# Designing a nanobody against a Flavobacteriaceae antibiotic biosynthesis monooxygenase

The target, antibiotic biosynthesis monooxygenase from Flavobacteriaceae: METNCEVILKSEVKNSMVNNLMNFLDENLPNVRGFKGCLSVKILFNKETNEMVFYEEWISKNHHTDYIAFISNNGIMAKLAAFLTKAPEINYYHKLAI

The starting nanobody, numbered sequentially along its chain: EVQVVESGGGLVQPGGSLRLSCAASGFSFSTGGVVVGWYRQAPGNQHERVAIIDYNGDTLYPDSVKGRFTISRDNAKNTGYLQMNSLKSEDTAVYYCATRPQNGKRNERDYWGQGTQVTVSS

This is the structural model for those sequences.
Amino acid sequence: METNCEVILKSEVKNSMVNNLMNFLDENLPNVRGFKGCLSVKILFNKETNEMVFYEEWISKNHHTDYIAFISNNGIMAKLAAFLTKAPEINYYHKLAI
Amino acid sequence: EVQVVESGGGLVQPGGSLRLSCAASGFSFSTGGVVVGWYRQAPGNQHERVAIIDYNGDTLYPDSVKGRFTISRDNAKNTGYLQMNSLKSEDTAVYYCATRPQNGKRNERDYWGQGTQVTVSS
Repeated sequence: METNCEVILKSEVKNSMVNNLMNFLDENLPNVRGFKGCLSVKILFNKETNEMVFYEEWISKNHHTDYIAFISNNGIMAKLAAFLTKAPEINYYHKLAI
Repeated sequence: EVQVVESGGGLVQPGGSLRLSCAASGFSFSTGGVVVGWYRQAPGNQHERVAIIDYNGDTLYPDSVKGRFTISRDNAKNTGYLQMNSLKSEDTAVYYCATRPQNGKRNERDYWGQGTQVTVSS
């Protein structure tokens, strides 16, 4: 049974860099949203902790890891990392039917 | 204004076929990131997603319909389709098309049609 893949990417944004990251995302979110296998990208932010969470749905985990490889090879991942205090945490889930 | 309109529902015998259409207006399927989904709801149940197709044409189906249902899209006509073959009485439901127009910079909402009834009965 093939099921969709839910992706949670958690990141902590460097103090005072949130607006810069939002501008970076304005330019780069169309690329992830149009990437093969991407079904949804929603972004959540906690102003008290500077935690930014990307809640994503993909056709499969492999589609998402292909995207990660793509942005790693073209330098976008390194640019994203420059806004963060540490490497983002990526976890994969399946949506439960409940 | 965004509109989504389903058509093609009807009464069919078990083993029969139907093709549903989902006509969208107010945005273009050629816009990057647009996703088209088909959902169904029988009385007393929640919506079940029966097919989804991404911007690049990749698809996903639950086991209940895999091999019987095929989603497709024609971006030039701004239309999505659901080909339903080997229909069973369990497929009886109102079928909804939902589309997500995405401008790439912001979360977009799903837009739903009013639904089209599919009844599979001998």

Nothing here is measured; every structure and outcome is a computed prediction.

## 1. Asp54→Leu and Arg100→Tyr

Q: Tighter or looser binding after the nanobody swaps Asp54→Leu and Arg100→Tyr?

A: Far looser, by prediction, so the starting design remains the incumbent, the best so far. Binder Asp54 in CDR2 and Arg100 in CDR3 hydrogen-bond to the backbone of target Gly37 and Leu39, respectively. The mutant has no reliable bound structure. Leucine's side chain cannot hydrogen-bond and tyrosine lacks arginine's flexible reach, so either swap could be responsible.

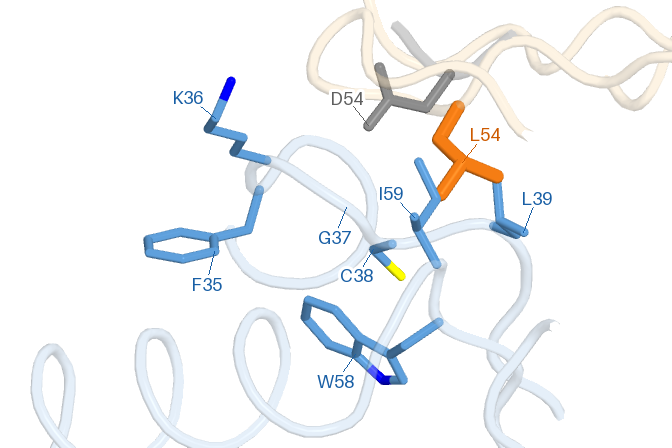
Asp54→Leu, overlaid on the earlier pose, with the old side chain gray, the new one orange, and target residues including Gly37 and Leu39 blue. Throughout, dashed lines are the polar contacts of just the one model drawn; the text follows the consensus of the predictions, so the two can differ.

## 2. Asp58→Trp

Q: Does Asp58→Trp hurt the nanobody's binding?

A: Yes, it hurts predicted binding, and the incumbent stays. In CDR2, Asp58 rests against target Lys36, forms a salt bridge with it, and hydrogen-bonds to target His63. The mutant cannot be placed with confidence. Tryptophan removes the charge and adds a large ring, which may not fit this polar spot.

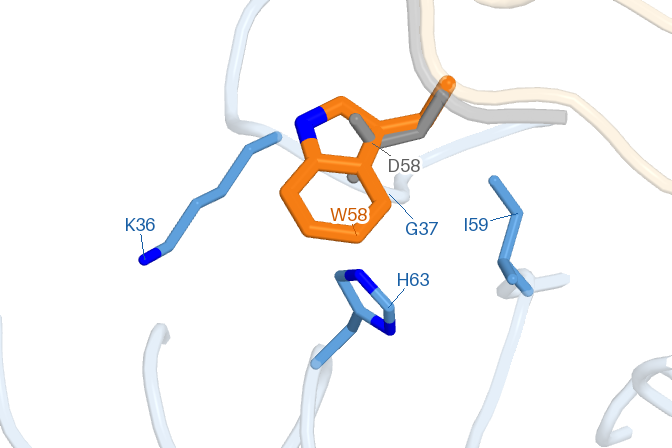
Asp58→Trp beside target Lys36, Gly37, Ile59 and His63.

## 3. Gly104→Asp

Q: Where does the Gly104→Asp mutant land relative to the incumbent?

A: Above it in predicted binding, so the swap is carried forward. The backbone of binder Gly104 hydrogen-bonds to target Arg33, whereas Asp104 makes no lasting contact. Nearby, binder Gln102 gains a hydrogen bond to the backbone of target Val41. Aspartate is less flexible than glycine and may help indirectly, by shaping CDR3.

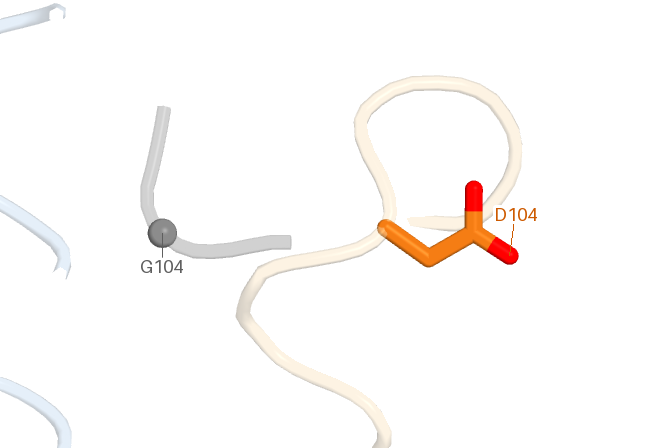
Gly104→Asp, with the old binder overlaid on the new pose and no target residue close enough to draw.

## 4. Arg100→Phe

Q: May I ask whether the Arg100→Phe mutant binds less or more avidly than the incumbent?

A: Much less avidly, as modelled, and the swap is dropped. Binder Arg100 hydrogen-bonds to the backbone of target Leu39; with phenylalanine, no convincing complex emerges. The ring offers neither a hydrogen-bond donor nor a charge, which suggests that bulk cannot replace arginine's polar tip.

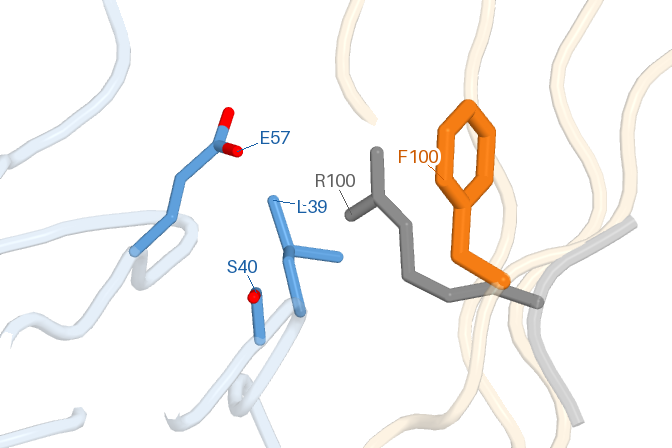
Arg100→Phe, overlaid on the earlier pose, near target Leu39, Ser40 and Glu57.

## 5. Gly33→Leu and Gln102→Leu

Q: Could you give me your verdict on Gly33→Leu with Gln102→Leu: a help, a hindrance, or neither?

A: A predicted help, and both join the incumbent. In CDR1, Gly33 only grazes target Arg33 and Gly34, while Leu33 packs against both. In CDR3, Leu102 gives up glutamine's bond to target Val41 but still leans on target Arg33, adding a backbone hydrogen bond to it and contact with target Leu39.

Elsewhere, binder Arg49 gains a hydrogen bond to target Asn4, and binder Leu60 and Glu108 meet target Ile59 and Ser40, respectively. The leucines probably bury more nonpolar surface, though their contributions cannot be separated.

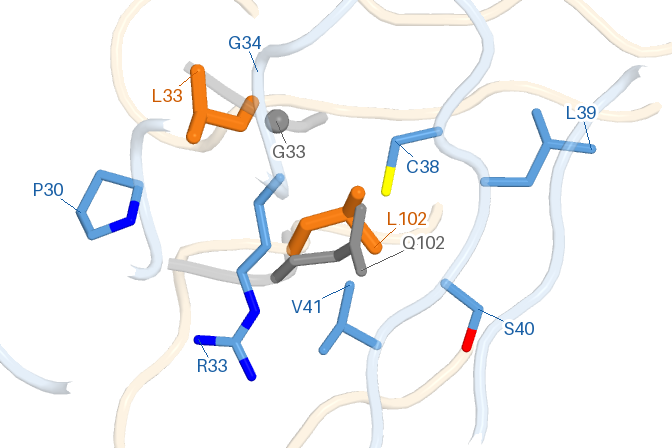
Gln102→Leu and Gly33→Leu among target Pro30, Arg33, Gly34, Leu39 and Val41.

## 6. Asn56→Gly and Asp104→Ser

Q: Give me a call on Asn56→Gly with Asp104→Ser: keep, cut, or indifferent?

A: Cut; predicted binding worsens. Binder Asn56 in CDR2 hydrogen-bonds to the backbone of target Gly34 and lies against target Lys36, and glycine holds neither contact. Binder position 104 has no stable contact before or after. The cost could come from the lost contacts, a change in CDR3 shape, or both.

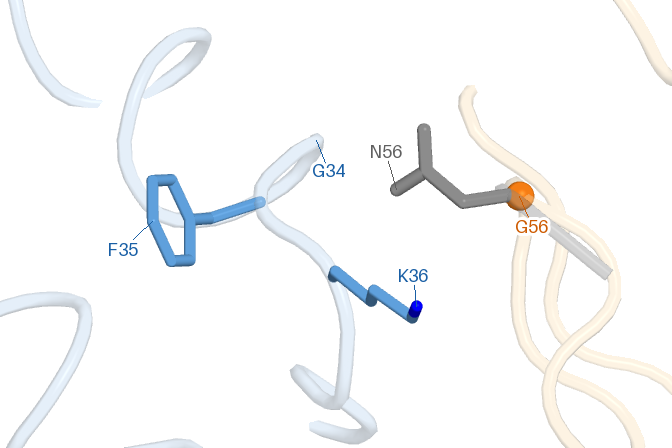
Asn56→Gly beside target Gly34, Phe35 and Lys36.

## 7. Asp54→Ser, Asn56→Gly, Asp58→Gly and Asn103→Leu

Q: Tighter or looser binding after Asp54→Ser, Asn56→Gly, Asp58→Gly and Asn103→Leu?

A: Tighter, by prediction, and all four are carried forward. Binder Ser54 keeps aspartate's hydrogen bond to the target Gly37 backbone and packs there instead of on target Ile59. The new glycines only brush the surface, giving up bonds to target Gly34 and His63. In CDR3, Leu103 settles on target Pro30, which asparagine hardly reaches.

Binder Tyr55 gains contact with target Gly34, while binder Arg49 loses its salt bridge to target Glu57 and binder Leu60 leaves target Asn4. A trimmer CDR2 and nonpolar packing on proline may outweigh the losses, but no single swap can claim the credit.

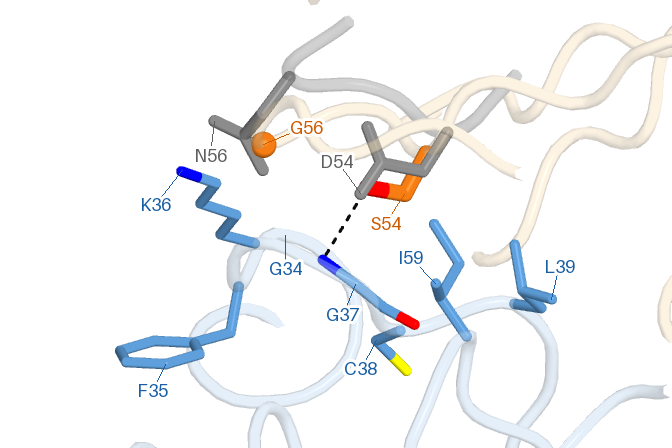
Asp54→Ser and Asn56→Gly along target Gly34 to Leu39, with Ile59.

## 8. Leu60→Val and Arg100→Ile

Q: Do Leu60→Val and Arg100→Ile hurt the nanobody's binding?

A: Yes, predicted binding suffers badly, and neither is kept. In the incumbent, Leu60 of CDR2 touches target Glu2 and Ile59, and binder Arg100 bonds to the target Leu39 backbone. The mutant's placement is uncertain. Isoleucine cannot supply that bond, a likely cause given Arg100→Phe, although the shorter valine may contribute.

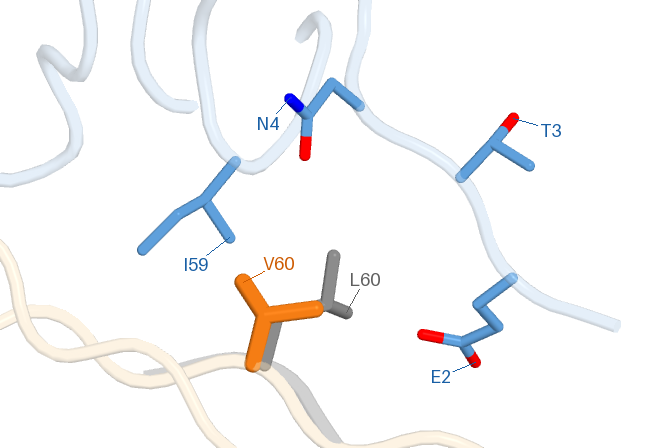
Leu60→Val, overlaid on the earlier pose, near target Glu2, Thr3, Asn4 and Ile59.

## 9. Gly32→Asn, Leu60→Ala, Leu102→Asn and Arg109→Tyr

Q: Where does the mutant with Gly32→Asn, Leu60→Ala, Leu102→Asn and Arg109→Tyr land relative to the incumbent?

A: Below it in predicted binding, so it is set aside. Binder positions 32 and 109 make no persistent contact either way. Binder Ala60 loses target Glu2 and scarcely reaches Ile59. Binder Asn102 bonds to the target Arg33 backbone but trades packing on target Leu39 for Ser40.

Binder Leu33 also leaves target Gly34, and binder Arg100 and Glu108 lose hydrogen bonds to target Leu39 and Ser40. Removing the two leucines may unsettle their neighbours.

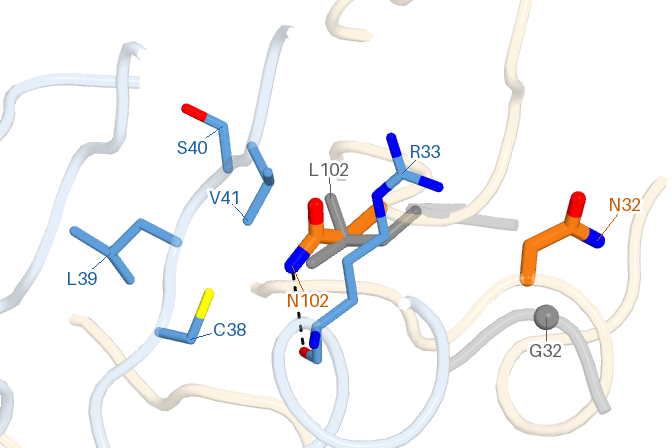
Leu102→Asn and Gly32→Asn, with target Arg33 and Cys38 to Val41.

## 10. Arg109→Tyr

Q: Could you tell me whether Arg109→Tyr alone makes the nanobody bind less or more avidly?

A: About equally avidly, as modelled, and the incumbent stands. Neither side chain at this CDR3 position engages the target steadily, and a new contact between binder Leu102 and target Cys38 brings no clear benefit. The previous mutant's decline therefore probably comes from its other swaps.

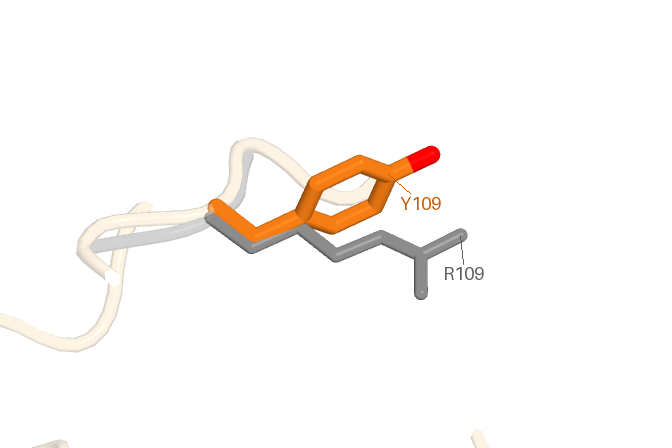
Arg109→Tyr, with no target residue near enough to show.

## 11. Glu108→Ala

Q: What is your verdict on Glu108→Ala: a help, a hindrance, or neither?

A: A hindrance to predicted binding, so glutamate stays. Glu108 in CDR3 lies against target Ser40 and Val41, hydrogen-bonding to the serine and to the valine's backbone. Alanine, short and nonpolar, loses all of this. Binder Leu102 picks up contact with target Ser40, apparently too little to compensate.

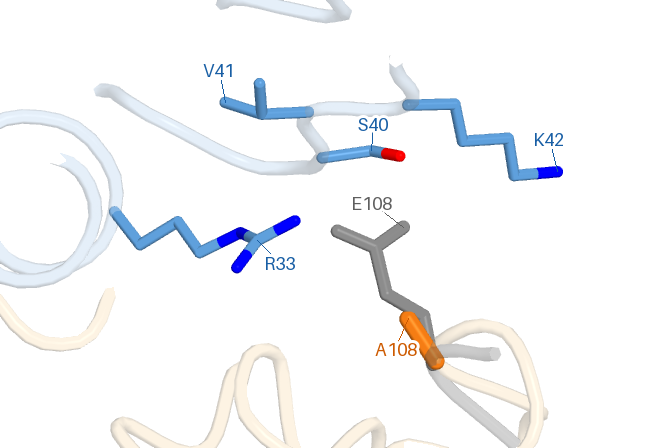
Glu108→Ala beside target Arg33, Ser40, Val41 and Lys42.

## 12. Leu33→Met, Gly57→Leu, Arg100→His and Leu103→Tyr

Q: Your call on Leu33→Met, Gly57→Leu, Arg100→His and Leu103→Tyr: keep, cut, or indifferent?

A: Cut; predicted binding worsens sharply, leaving no trustworthy pose. The incumbent's Leu33 covers target Pro30, Arg33 and Gly34, and its Leu103 shares that proline. Its Gly57 bonds backbone to backbone with target Gly37, and its Arg100 bonds to target Leu39. Histidine may be too short for arginine's job, and leucine at 57 may distort CDR2, but neither effect is isolated.

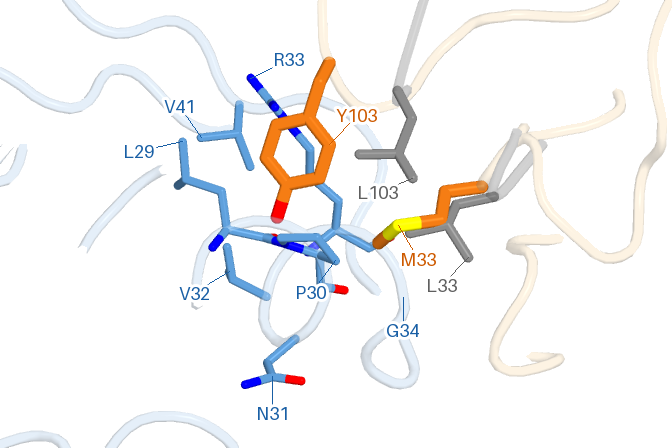
Leu103→Tyr and Leu33→Met, overlaid on the earlier pose, near target Leu29 to Gly34 and Val41.

## 13. Leu33→Tyr and Gly56→Thr

Q: Tighter or looser binding after Leu33→Tyr and Gly56→Thr?

A: Looser, by prediction, and both are dropped. Binder Tyr33 touches the same target residues as leucine. Binder Thr56 packs against target Lys36 and bonds to its backbone, where glycine only skims it. Binder Leu102 gains target Cys38, but binder Leu103 loses target Pro30. The larger tyrosine may crowd that leucine away, though the contacts alone do not settle the cause.

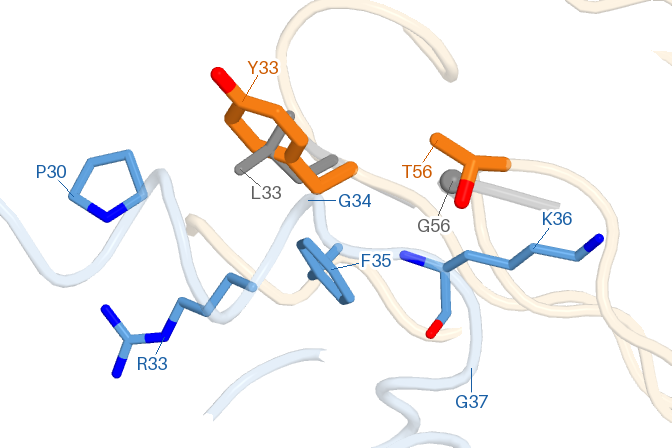
Leu33→Tyr and Gly56→Thr with target Pro30 and Arg33 to Gly37.

## 14. Leu103→Tyr

Q: Does Leu103→Tyr hurt the nanobody's binding?

A: No, predicted binding is essentially unchanged, and the incumbent keeps leucine. Both side chains rest on target Pro30, whose ring can suit an aliphatic or an aromatic partner. Binder Leu102 adds contacts with target Cys38 and Ser40, to no evident advantage.

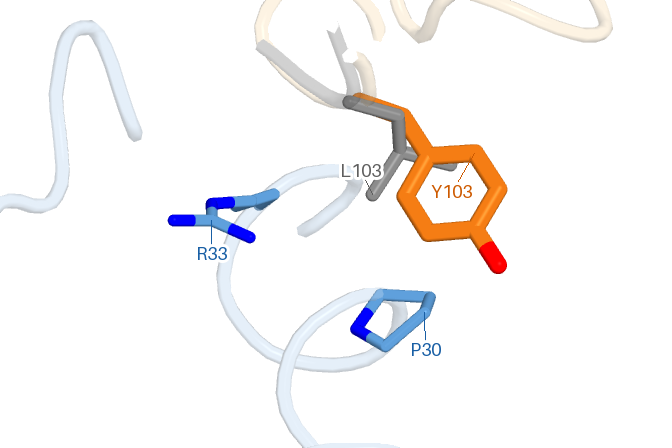
Leu103→Tyr beside target Pro30 and Arg33.

## 15. Gly56→Ala and Leu102→Thr

Q: Where does the mutant with Gly56→Ala and Leu102→Thr land relative to the incumbent?

A: Far below it in predicted binding, so neither swap survives. Binder Ala56 meets target Lys36 more fully than glycine does. Binder Thr102 still touches target Arg33 but loses the backbone hydrogen bond to it and the packing on target Leu39. Binder Glu108 also loses its bonds to target Ser40 and Val41. The short, branched threonine may shift CDR3, though a role for alanine cannot be excluded.

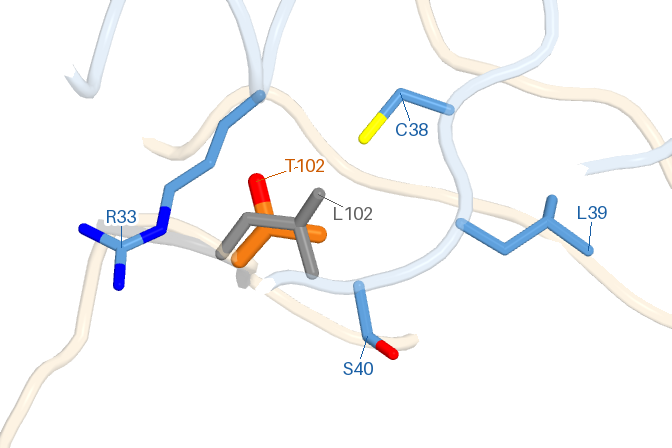
Leu102→Thr near target Arg33, Cys38, Leu39 and Ser40.

## 16. Val35→Ile and Ser54→Asn

Q: May I ask whether the mutant with Val35→Ile and Ser54→Asn binds less or more avidly than the incumbent?

A: Much less avidly, as computed, and it is discarded. Val35 in CDR1 sits against target Leu39, and binder Ser54 bonds to the target Gly37 backbone. Both swaps enlarge a side chain where room may be scarce, but the mutant yields no dependable structure to confirm crowding.

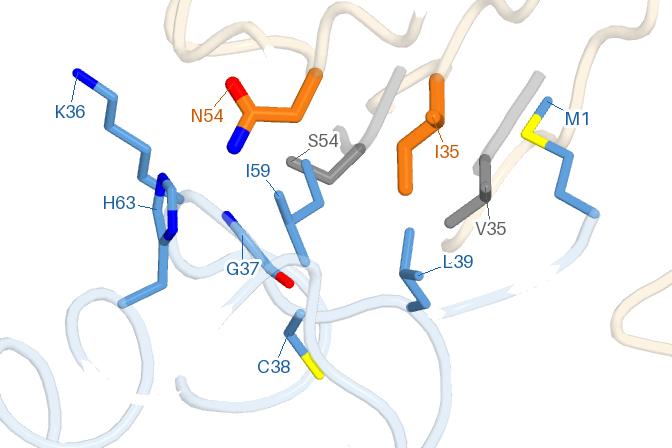
Ser54→Asn and Val35→Ile, with target residues including Gly37, Leu39 and Ile59.

## 17. Arg100→Phe

Q: Could you give me your verdict on Arg100→Phe in the present incumbent: a help, a hindrance, or neither?

A: A large predicted hindrance, so arginine stays. Phenylalanine cannot make the hydrogen bond from binder Arg100 to the target Leu39 backbone, and again no credible pose appears. The packing gained since the fourth mutant does not seem to make arginine dispensable.

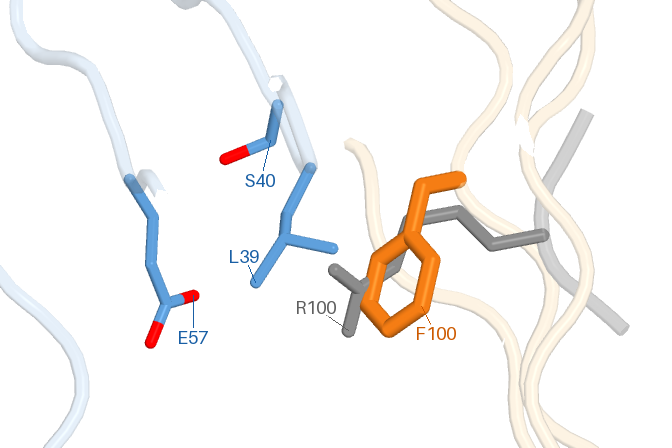
Arg100→Phe beside target Leu39, Ser40 and Glu57.

## 18. Leu60→Asn and Glu108→His

Q: Give me a call on Leu60→Asn with Glu108→His: keep, cut, or indifferent?

A: Indifferent; predicted binding is flat, and the incumbent remains. Binder Asn60 retains target Ile59 but loses Glu2. Binder His108 reproduces glutamate's contacts with target Ser40 and Val41, adding a hydrogen bond to target Arg33 and packing on target Lys42. Position 108 seems to need hydrogen bonding more than negative charge, although the two swaps could offset each other.

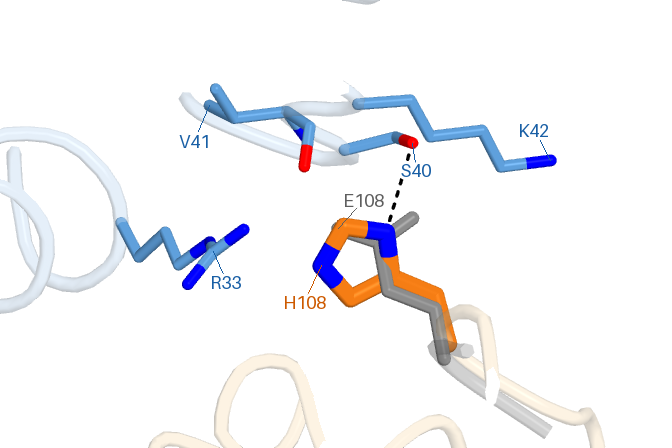
Glu108→His among target Arg33, Ser40, Val41 and Lys42.

## 19. Ser54→Val and Glu108→Leu

Q: Tighter or looser binding after Ser54→Val and Glu108→Leu?

A: Far looser, by prediction, and neither is kept. Binder Ser54 hydrogen-bonds to target Gly37, and binder Glu108 to target Ser40 and Val41. The mutant finds no well-defined position on the target. Nonpolar replacements probably leave those polar groups without partners, though the blame cannot be divided.

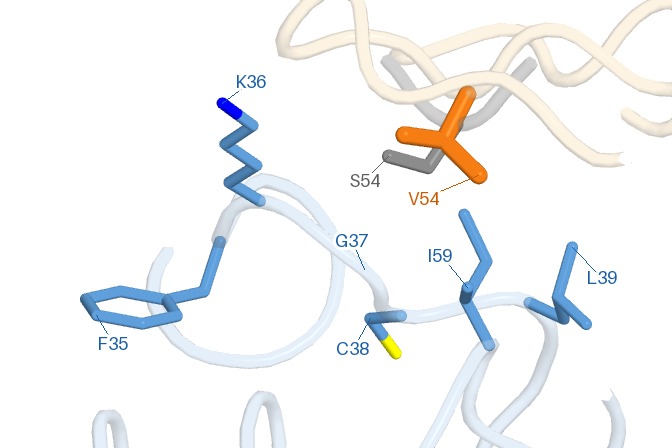
Ser54→Val near target Phe35 to Leu39 and Ile59.

## The final design and what this target wants

The overall best design is the seventh mutant: EVQVVESGGGLVQPGGSLRLSCAASGFSFSTGLVVVGWYRQAPGNQHERVAIISYGGGTLYPDSVKGRFTISRDNAKNTGYLQMNSLKSEDTAVYYCATRPLLDKRNERDYWGQGTQVTVSS

It carries Gly33→Leu, Asp54→Ser, Asn56→Gly, Asp58→Gly, Gln102→Leu, Asn103→Leu and Gly104→Asp. It is predicted to bind far better than the start, with a confidently modelled interface, although binder Asp63 sits near the like-charged target Glu2.

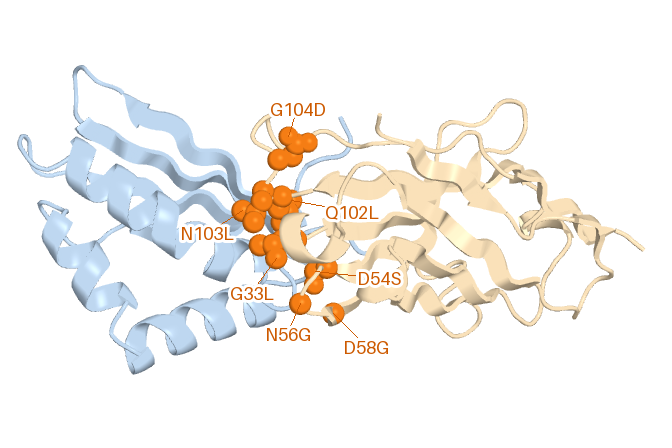
The whole final complex, with the target pale blue, the binder pale orange, and side chains that differ from the start as orange spheres.

The predictions favor hydrogen bonds along the target's backbone from Gly37 to Val41. On the binder, that means arginine at 100, a small polar residue at 54, and a hydrogen-bonding side chain such as glutamate or histidine at 108, with Gly57 contributing its backbone.

They also favor nonpolar cover for target Pro30, Arg33, Gly34 and Leu39, supplied by binder leucines at 33 and 102 and leucine or tyrosine at 103, supported by Val35, Ile52 and Tyr55. Binder position 109 accepts arginine or tyrosine.

Above all, the predictions argue against replacing binder Arg100, and they disfavor tryptophan at 58 and alanine at 108. Less certainly, since these swaps come in combinations, they discourage nonpolar residues at 54, short polar ones at 102, and added bulk at 33, 35 or 57.